The site on the DCN1-like protein posed a problem of mixed chemistry: its helices presented aromatic and aliphatic side chains close to charged and polar ones. A binder had to cover the former without stripping water from the latter and giving nothing in return. The starting design was a 78-residue minibinder with two helices. All structures and outcomes described here were computed, and none was confirmed by experiment.

Target sequence: MDTEKLRALLPRLEQELKDTVKFKDFYQFTFTFAKNPGQKGLDLEMAVAYWNLVLSGRFKFLDLWNTFLLEHHKRSIPRDTWNLLLDFGNMIADDMSNYDEEGAWPVLIDDFVEYARPVVTGSKRSPF

Starting design, the first lead: DSSSEEELEEAIKEFIELAEKFADLFQRIYENRLKKMKKKGASDEEIEKFKKRYRKKLKALQAYFRRQLKELRKLAKQ

Co-folded model of the target and the binder:
């Protein structure tokens, strides 16, 4: 490993880490910004609109997540669920095989994984 | 050195583009809600209160993005 090549890469690696931290801060700011004053949660319609903007290209299951929420008649998104959805999307495998139901995930994300696994593993759910 | 500076400039450009899309979405949401309020017969007082909240939120959004951009540009100058 060449020391001069590593030195040349350090500013880029530092920038990539800062961009990730900046994005997480922005993502969490979005919830506070979009939420109505005096409400604990974010209305589903607002959450979907802002998720489609800020998570586009960053969360592989974004469309499936939105579909799941509509079918479960979820009307309000808690802050913890909003915040942890970014972490979930960054860690989850394509087939969701690495999801730990015993983990500290919000119940809504547990429910989403149960809903989504058959779809993402090729056991398609009949729309009818 | 100069490679790092170029990558920071690209990150700044991308953040500006995201900030512009975010403000545009906020503007569209505002306009749709204002239109619905007028159709439902909201009073002038209710409409002005809503516009006041919108302007306050817009200022907060602009302040947030300006602060983030200043920090990114400071890193580019190091």
């Amino acid at each position: 490993m060449d020391t001069e090549k590593l030195r040349a890469l350090l500013p880029r690696l530092e920038q990539e880490l800062k961009d990730t931290v900046k994005f997480k801060d922005f993502y969490q700011f979005t919830f506070t910004f979009a939420k109505n004053p005096g409400q604990k949660g974010l209305d589903l319609e607002m959450a979907v609109a802002y998720w489609n903007l800020v998570l586009s290209g960053r969360f592989k299951f974004l469309d499936l997540w939105n579909t799941f929420l509509l079918e479960h008649h979820k009307r309000s998104i808690p802050r913890d669920t909003w915040n942890l959805l970014l972490d979930f999307g960054n860690m989850i495998a394509d087939d969701m095989s690495n999801y730990d139901e015993e983990g500290a995930w919000p119940v809504l994300i547990d429910d989403f994984v149960e809903y989504a696994r058959p779809v993402v593993t090729g056991s398609k759910r009949s729309p009818f | 050195d100069s490679s790092s500076e170029e990558e920071l400039e690209e990150a700044i450009k991308e953040f500006i583009e995201l900030a512009e899309k975010f403000a545009d979405l906020f503007q569209r949401i505002y306009e749709n809600r204002l239109k619905k309020m007028k159709k439902k017969g909201a009073s002038d007082e209710e409409i002005e209160k809503f516009k006041k909240r919108y302007r306050k939120k817009l200022k907060a959004l602009q302040a947030y993005f300006r602060r983030q951009l200043k920090e990114l540009r400071k890193l580019a100058k190091q």

## Trial 1: K57Y

The K57Y variant was predicted to bind far more weakly than the current lead. Binder Lys57, on the second helix, had lain against target Phe33 and hydrogen-bonded to its backbone. A rigid tyrosine may have been unable to do both, although the variant's placement was too uncertain to tell. The edit was dropped.

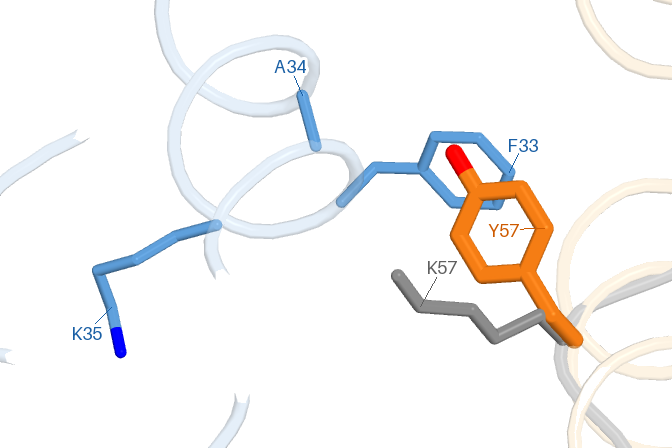
K57Y overlaid on the lead's pose near target Phe33, Ala34 and Lys35, with the old side chain gray, the new one orange and target residues blue. In every panel, a dashed line is a polar contact in that particular model; some don't hold up in repeat predictions, and the text doesn't count them.

## Trial 2: L61I + Y64F

After L61I + Y64F, predicted affinity fell sharply. Binder Leu61 had rested on target Phe29 and Phe33, while binder Tyr64 covered target Phe26 and Phe29 and hydrogen-bonded to Asp25 and the Phe26 backbone. Phenylalanine lacks that hydroxyl, and isoleucine branches nearer the main chain. Either could have mattered; no reliable pose emerged, and neither was kept.

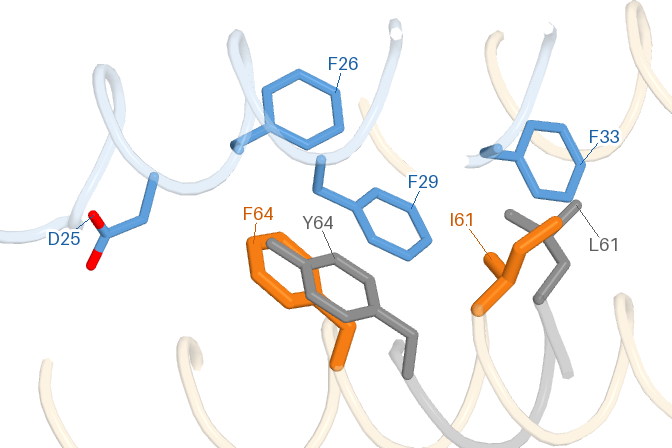
L61I and Y64F beside target Asp25, Phe26, Phe29 and Phe33.

## Trial 3: L61W + Q68W

For L61W + Q68W, the forecast was much worse binding. Binder Gln68 had hydrogen-bonded to target Lys22, a role poorly suited to tryptophan, and a second indole replacing binder Leu61 may have crowded target Phe29 and Phe33. The model could not place this variant with confidence, and the lead stood.

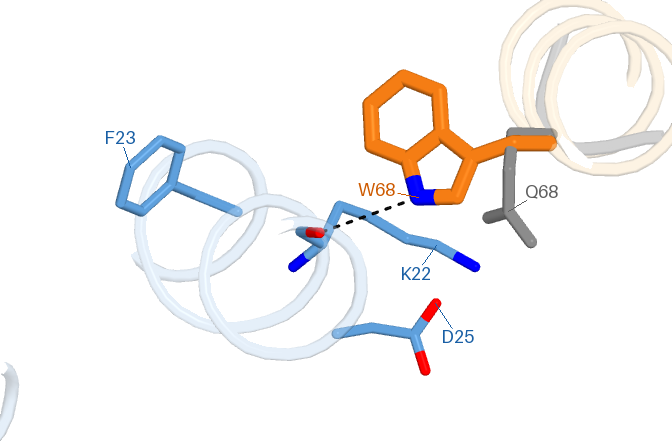
Q68W beside target Lys22, Phe23 and Asp25.

## Trial 4: L18A + E71F + L75I

According to the prediction, L18A + E71F + L75I made the binder far worse at holding the target. Binder Leu18, on the first helix, had contacted target Phe26, whereas binder Glu71 and Leu75 only grazed target Lys22 and Lys18, respectively. Losing nonpolar bulk or an acid near lysine could each explain the result, but the new contacts were unresolved. The set was discarded.

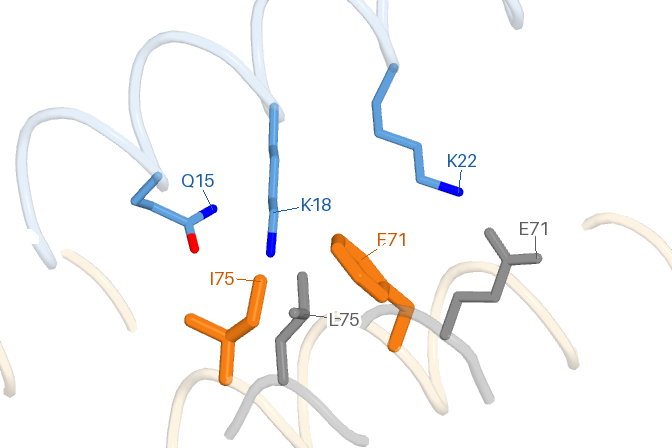
E71F and L75I beside target Gln15, Lys18 and Lys22.

## Trial 5: A11E + L18A + E71F

Taken together, A11E + L18A + E71F appeared in the model to disfavor binding strongly. Binder Ala11 had just reached target Gln15, and glutamate would bring negative charge near target Asp19. However, the other edits were shared with trial 4, so the glutamate could not be singled out. The pose was unreliable, and the lead was unchanged.

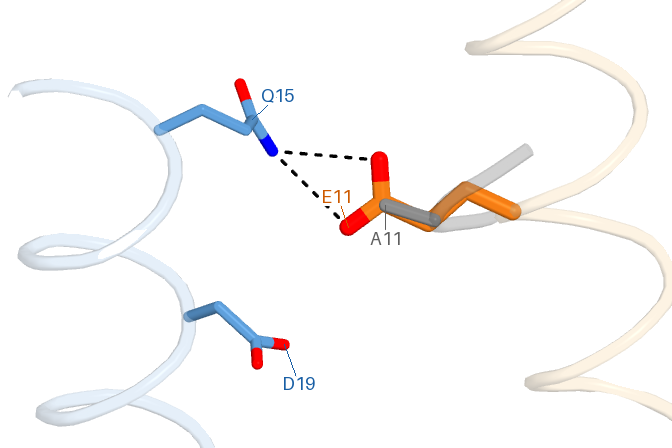
A11E beside target Gln15 and Asp19.

## Trial 6: S4W + F26M + Y64M

With S4W + F26M + Y64M, the predicted interaction was undermined. Binder Ser4 had only skimmed target Pro11, but binder Phe26 had rested on target Phe33. The methionines removed that ring along with the ring and hydroxyl of binder Tyr64, plausibly loosening the fit. No dependable pose was available to check this, and the edits were dropped.

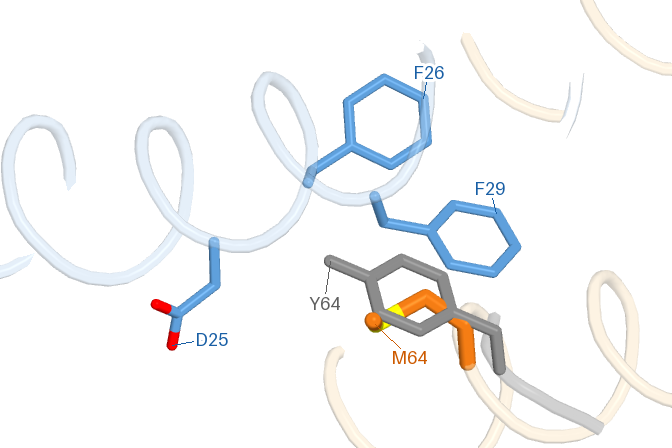
Y64M beside target Asp25, Phe26 and Phe29.

## Trial 7: L25K + F26Q

The L25K + F26Q variant had much weaker computed binding than the current lead. Binder Leu25 had sat against target Tyr50 and Leu53, and binder Phe26 against target Phe33. Burying a charge and an amide on this oily surface would probably be costly, though the new arrangement remained uncertain. Neither edit was retained.

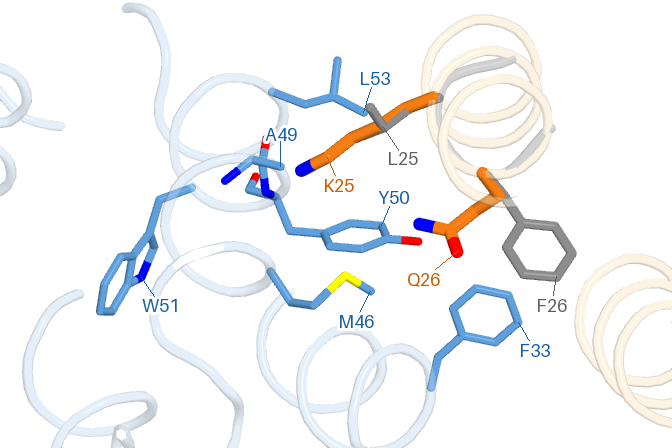
L25K and F26Q overlaid on the lead's pose near target Phe33, Met46, Ala49, Tyr50 and Leu53.

## Trial 8: F26H

Expected affinity after F26H was reduced. Histidine kept a flat ring where binder Phe26 had met target Phe33, but a smaller, more polar one, and the complex was no longer confidently modelled. As in the methionine and glutamine variants, a large hydrophobic ring seemed to be missed. Phenylalanine stayed.

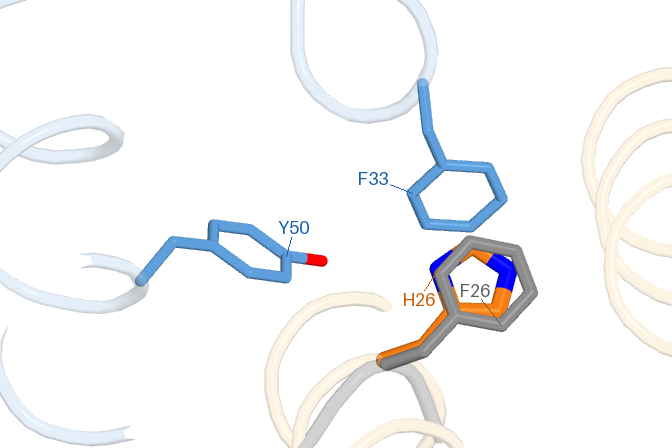
F26H beside target Phe33 and Tyr50.

## Trial 9: A11L + F22Y + L61F

For A11L + F22Y + L61F, the computed outlook was far poorer binding. Binder Phe22 had nestled among target Phe26, Thr30, Phe33, Tyr50, Leu53 and Val54, where an added hydroxyl might find neither room nor a partner. Binder positions 11 and 61 also grew, so the cause was ambiguous, as was the pose. The lead remained.

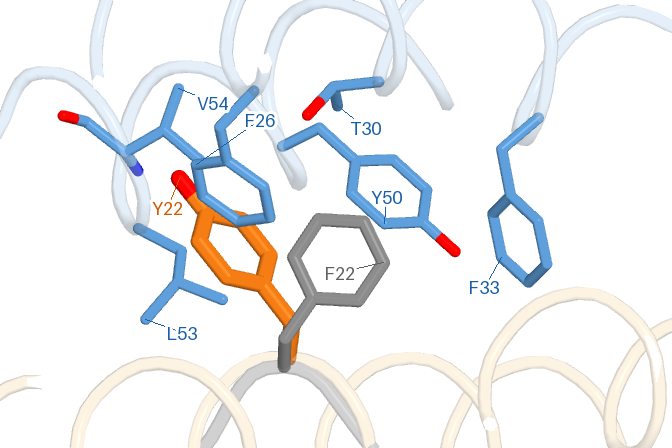
F22Y overlaid on the lead's pose among target Phe26, Thr30, Phe33, Tyr50, Leu53 and Val54.

## Trial 10: L8N + F65M

The prediction was that L8N + F65M left the binder worse at holding the target. Binder Asn8 brushed target Gln15 as leucine had, and binder Met65 still contacted target Phe26, though without a ring. Binder Lys57 gained a hydrogen bond to the backbone of target Lys35 but lost its packing against target Phe33. Poorer coverage of the aromatic surface may have outweighed that bond. The pair was dropped.

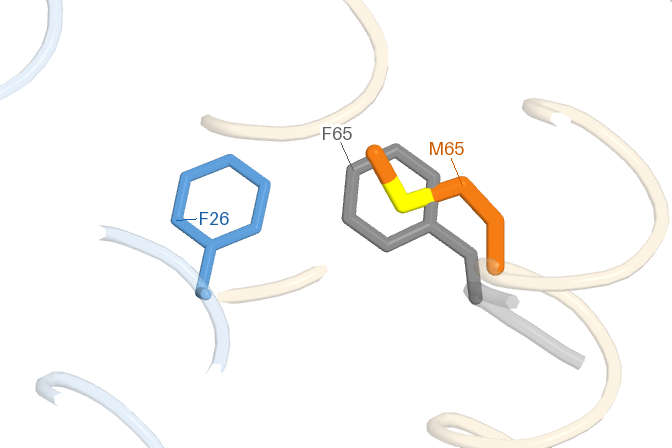
F65M beside target Phe26.

## Trial 11: L18K

Taken on its own, L18K appeared to disfavor binding in the model. Lysine put a positive charge where binder Leu18 had met target Phe26, with target Arg58 nearby. Its contacts could not be established, but this result and the alanine variants suggested a need for nonpolar bulk here. Leucine was kept.

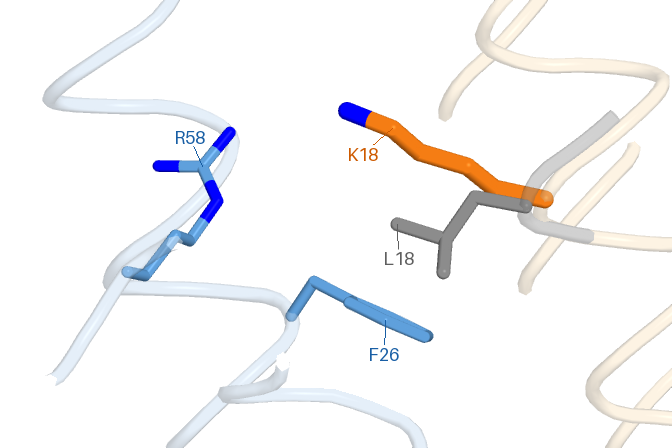
L18K beside target Phe26 and Arg58.

## Trial 12: L61P + E71N + L75K

With L61P + E71N + L75K, the modelled interaction was severely undermined. Proline probably disrupted the binder's second helix where Leu61 had met target Phe29 and Phe33. The other edits made the binder more positive near target Lys18 and Lys22. No trustworthy pose distinguished these effects, and all were discarded.

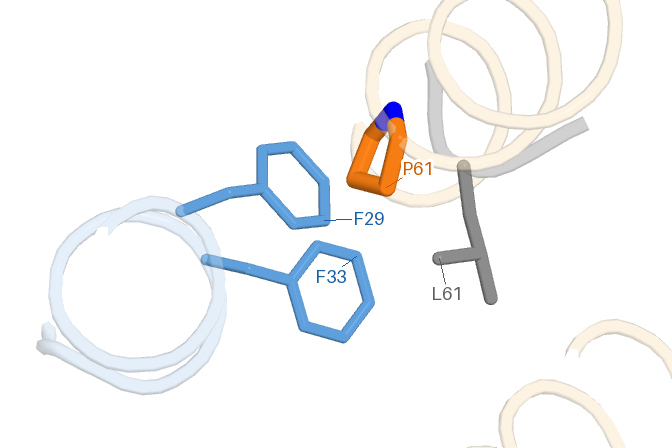
L61P overlaid on the lead's pose near target Phe29 and Phe33.

## Trial 13: A11H + L18H

The A11H + L18H variant was expected to bind far more weakly than the current lead. Binder Ala11 had offered little contact to lose, whereas binder Leu18 again gave up its nonpolar contact with target Phe26. That made position 18 a plausible cause, though the uncertain pose left both histidines suspect. The starting design remained the lead.

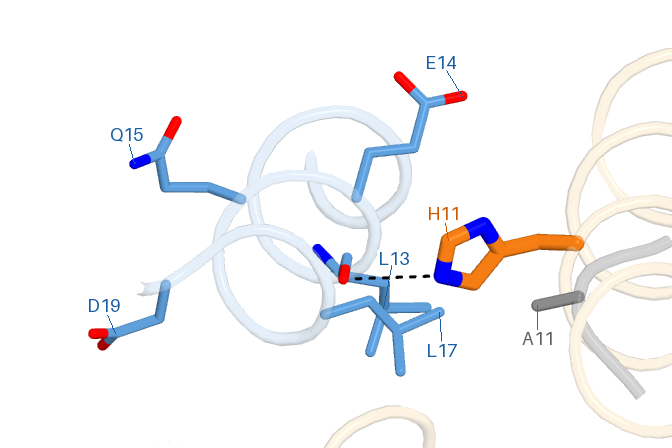
A11H beside target Glu14, Gln15 and Asp19.

## Trial 14: E7L + F15W + K21R

After E7L + F15W + K21R, predicted affinity improved. Binder Glu7 and Phe15 had made no consistent contact with the target. Now binder Trp15 lay against target Lys22 and Phe26, Leu7 grazed target Arg12, and Arg21 kept lysine's contact with target Leu53. The larger indole plausibly bridged a gap, although its contribution was not isolated. All three edits entered the lead.

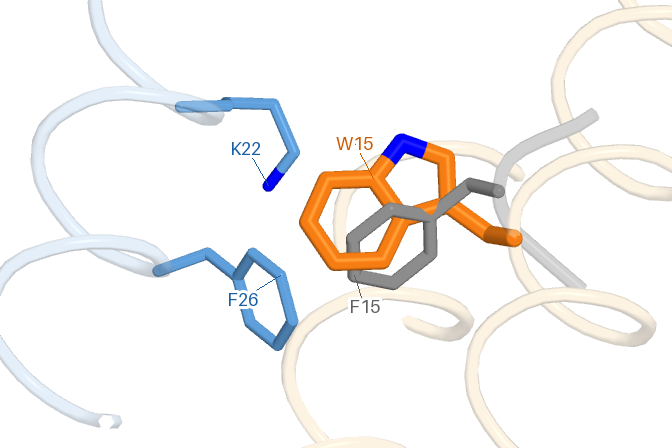
F15W beside target Lys22 and Phe26.

## Trial 15: I29L

For I29L, the forecast was better binding. Binder Ile29 had contacted target Met46 and Tyr50; leucine kept both and also reached target Ala49. Moving the branch outward probably fitted this nonpolar patch more closely, and leucine is also generally more favorable in a helix. The edit was carried forward.

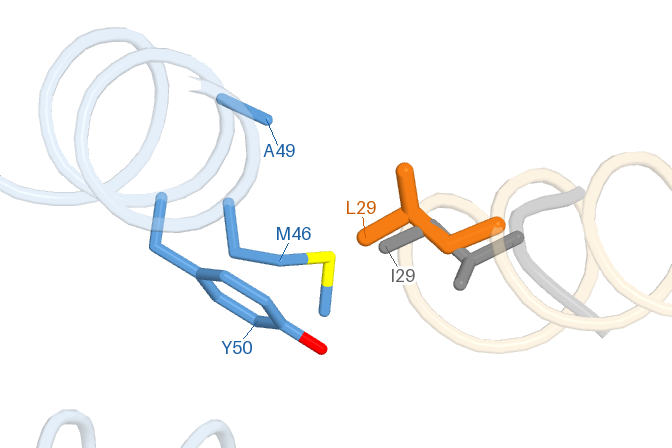
I29L beside target Met46, Ala49 and Tyr50.

## Trial 16: L8I + A11Q

According to the prediction, L8I + A11Q made the binder far better at holding the target. Binder Ile8 rested on target Gln15, as Leu8 did in the current lead. Where binder Ala11 had only brushed target Asp19, Gln11 lay against it and hydrogen-bonded to target Gln15. Binder Trp15 also gained a hydrogen bond to target Asp19 and contact with target Phe23.

A neutral amide seemed well suited to this polar patch, but the gain belonged to the pair. The earlier glutamate, leucine and histidine at position 11 had accompanied other edits on a different lead, so they offered no clean comparison. Both edits were kept.

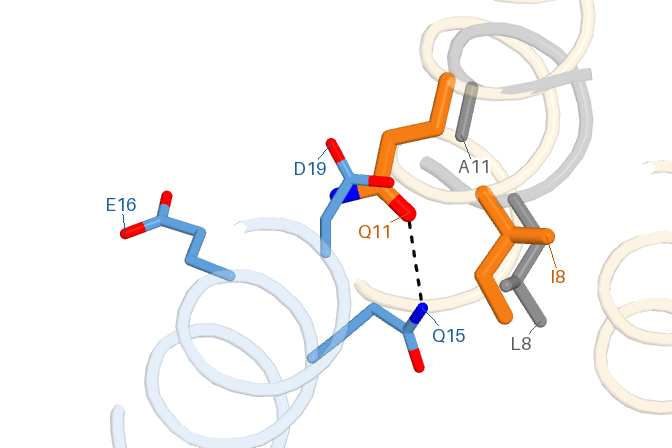
A11Q and L8I beside target Gln15, Glu16 and Asp19.

## The final design and its site

The best design carried E7L + L8I + A11Q + F15W + K21R + I29L. Its interface was confidently modelled, and its predicted binding far exceeded that of the start.

Final design: DSSSEELIEEQIKEWIELAERFADLFQRLYENRLKKMKKKGASDEEIEKFKKRYRKKLKALQAYFRRQLKELRKLAKQ

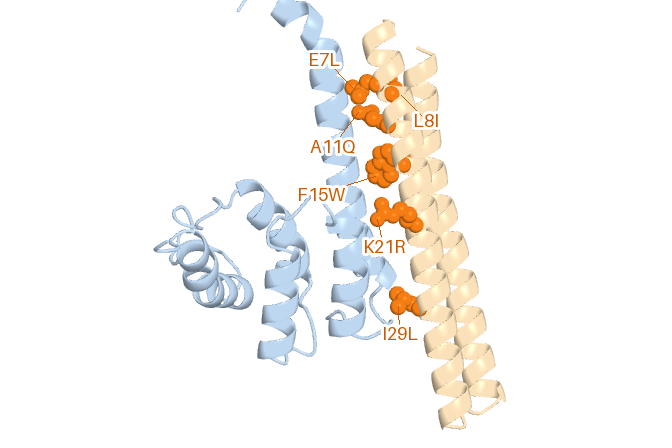
The final complex, with the target pale blue, the binder pale orange and side chains that differ from the start as orange spheres.

The predictions favored a hydrophobic core over target Phe26, Phe29, Phe33, Tyr50 and Leu53. The binder supplied it through aromatic rings at Phe22, Phe26 and Phe65 and aliphatic chains at Leu18, Leu25, Leu29 and Leu61. Single edits supported leucine at binder positions 18 and 29, phenylalanine at 26 and lysine at 57; the other preferences rested on combined edits and contacts.

Around that core, the favored side chains combined packing with polar bonds. Binder Lys57 reached the target Phe33 backbone, Tyr64 reached target Asp25, and Gln68 met target Lys22, which also formed a salt bridge with binder Glu71. Along the binder's first helix, Gln11 and Trp15 hydrogen-bonded to target Gln15 and Asp19, respectively, while Leu7 and Ile8 extended the packing across target Arg12, Gln15 and Glu16.

The predictions argued against putting charged, polar or much smaller side chains in the core, replacing binder Leu61, introducing proline into a contact helix, or removing the hydrogen-bonding groups at the rim.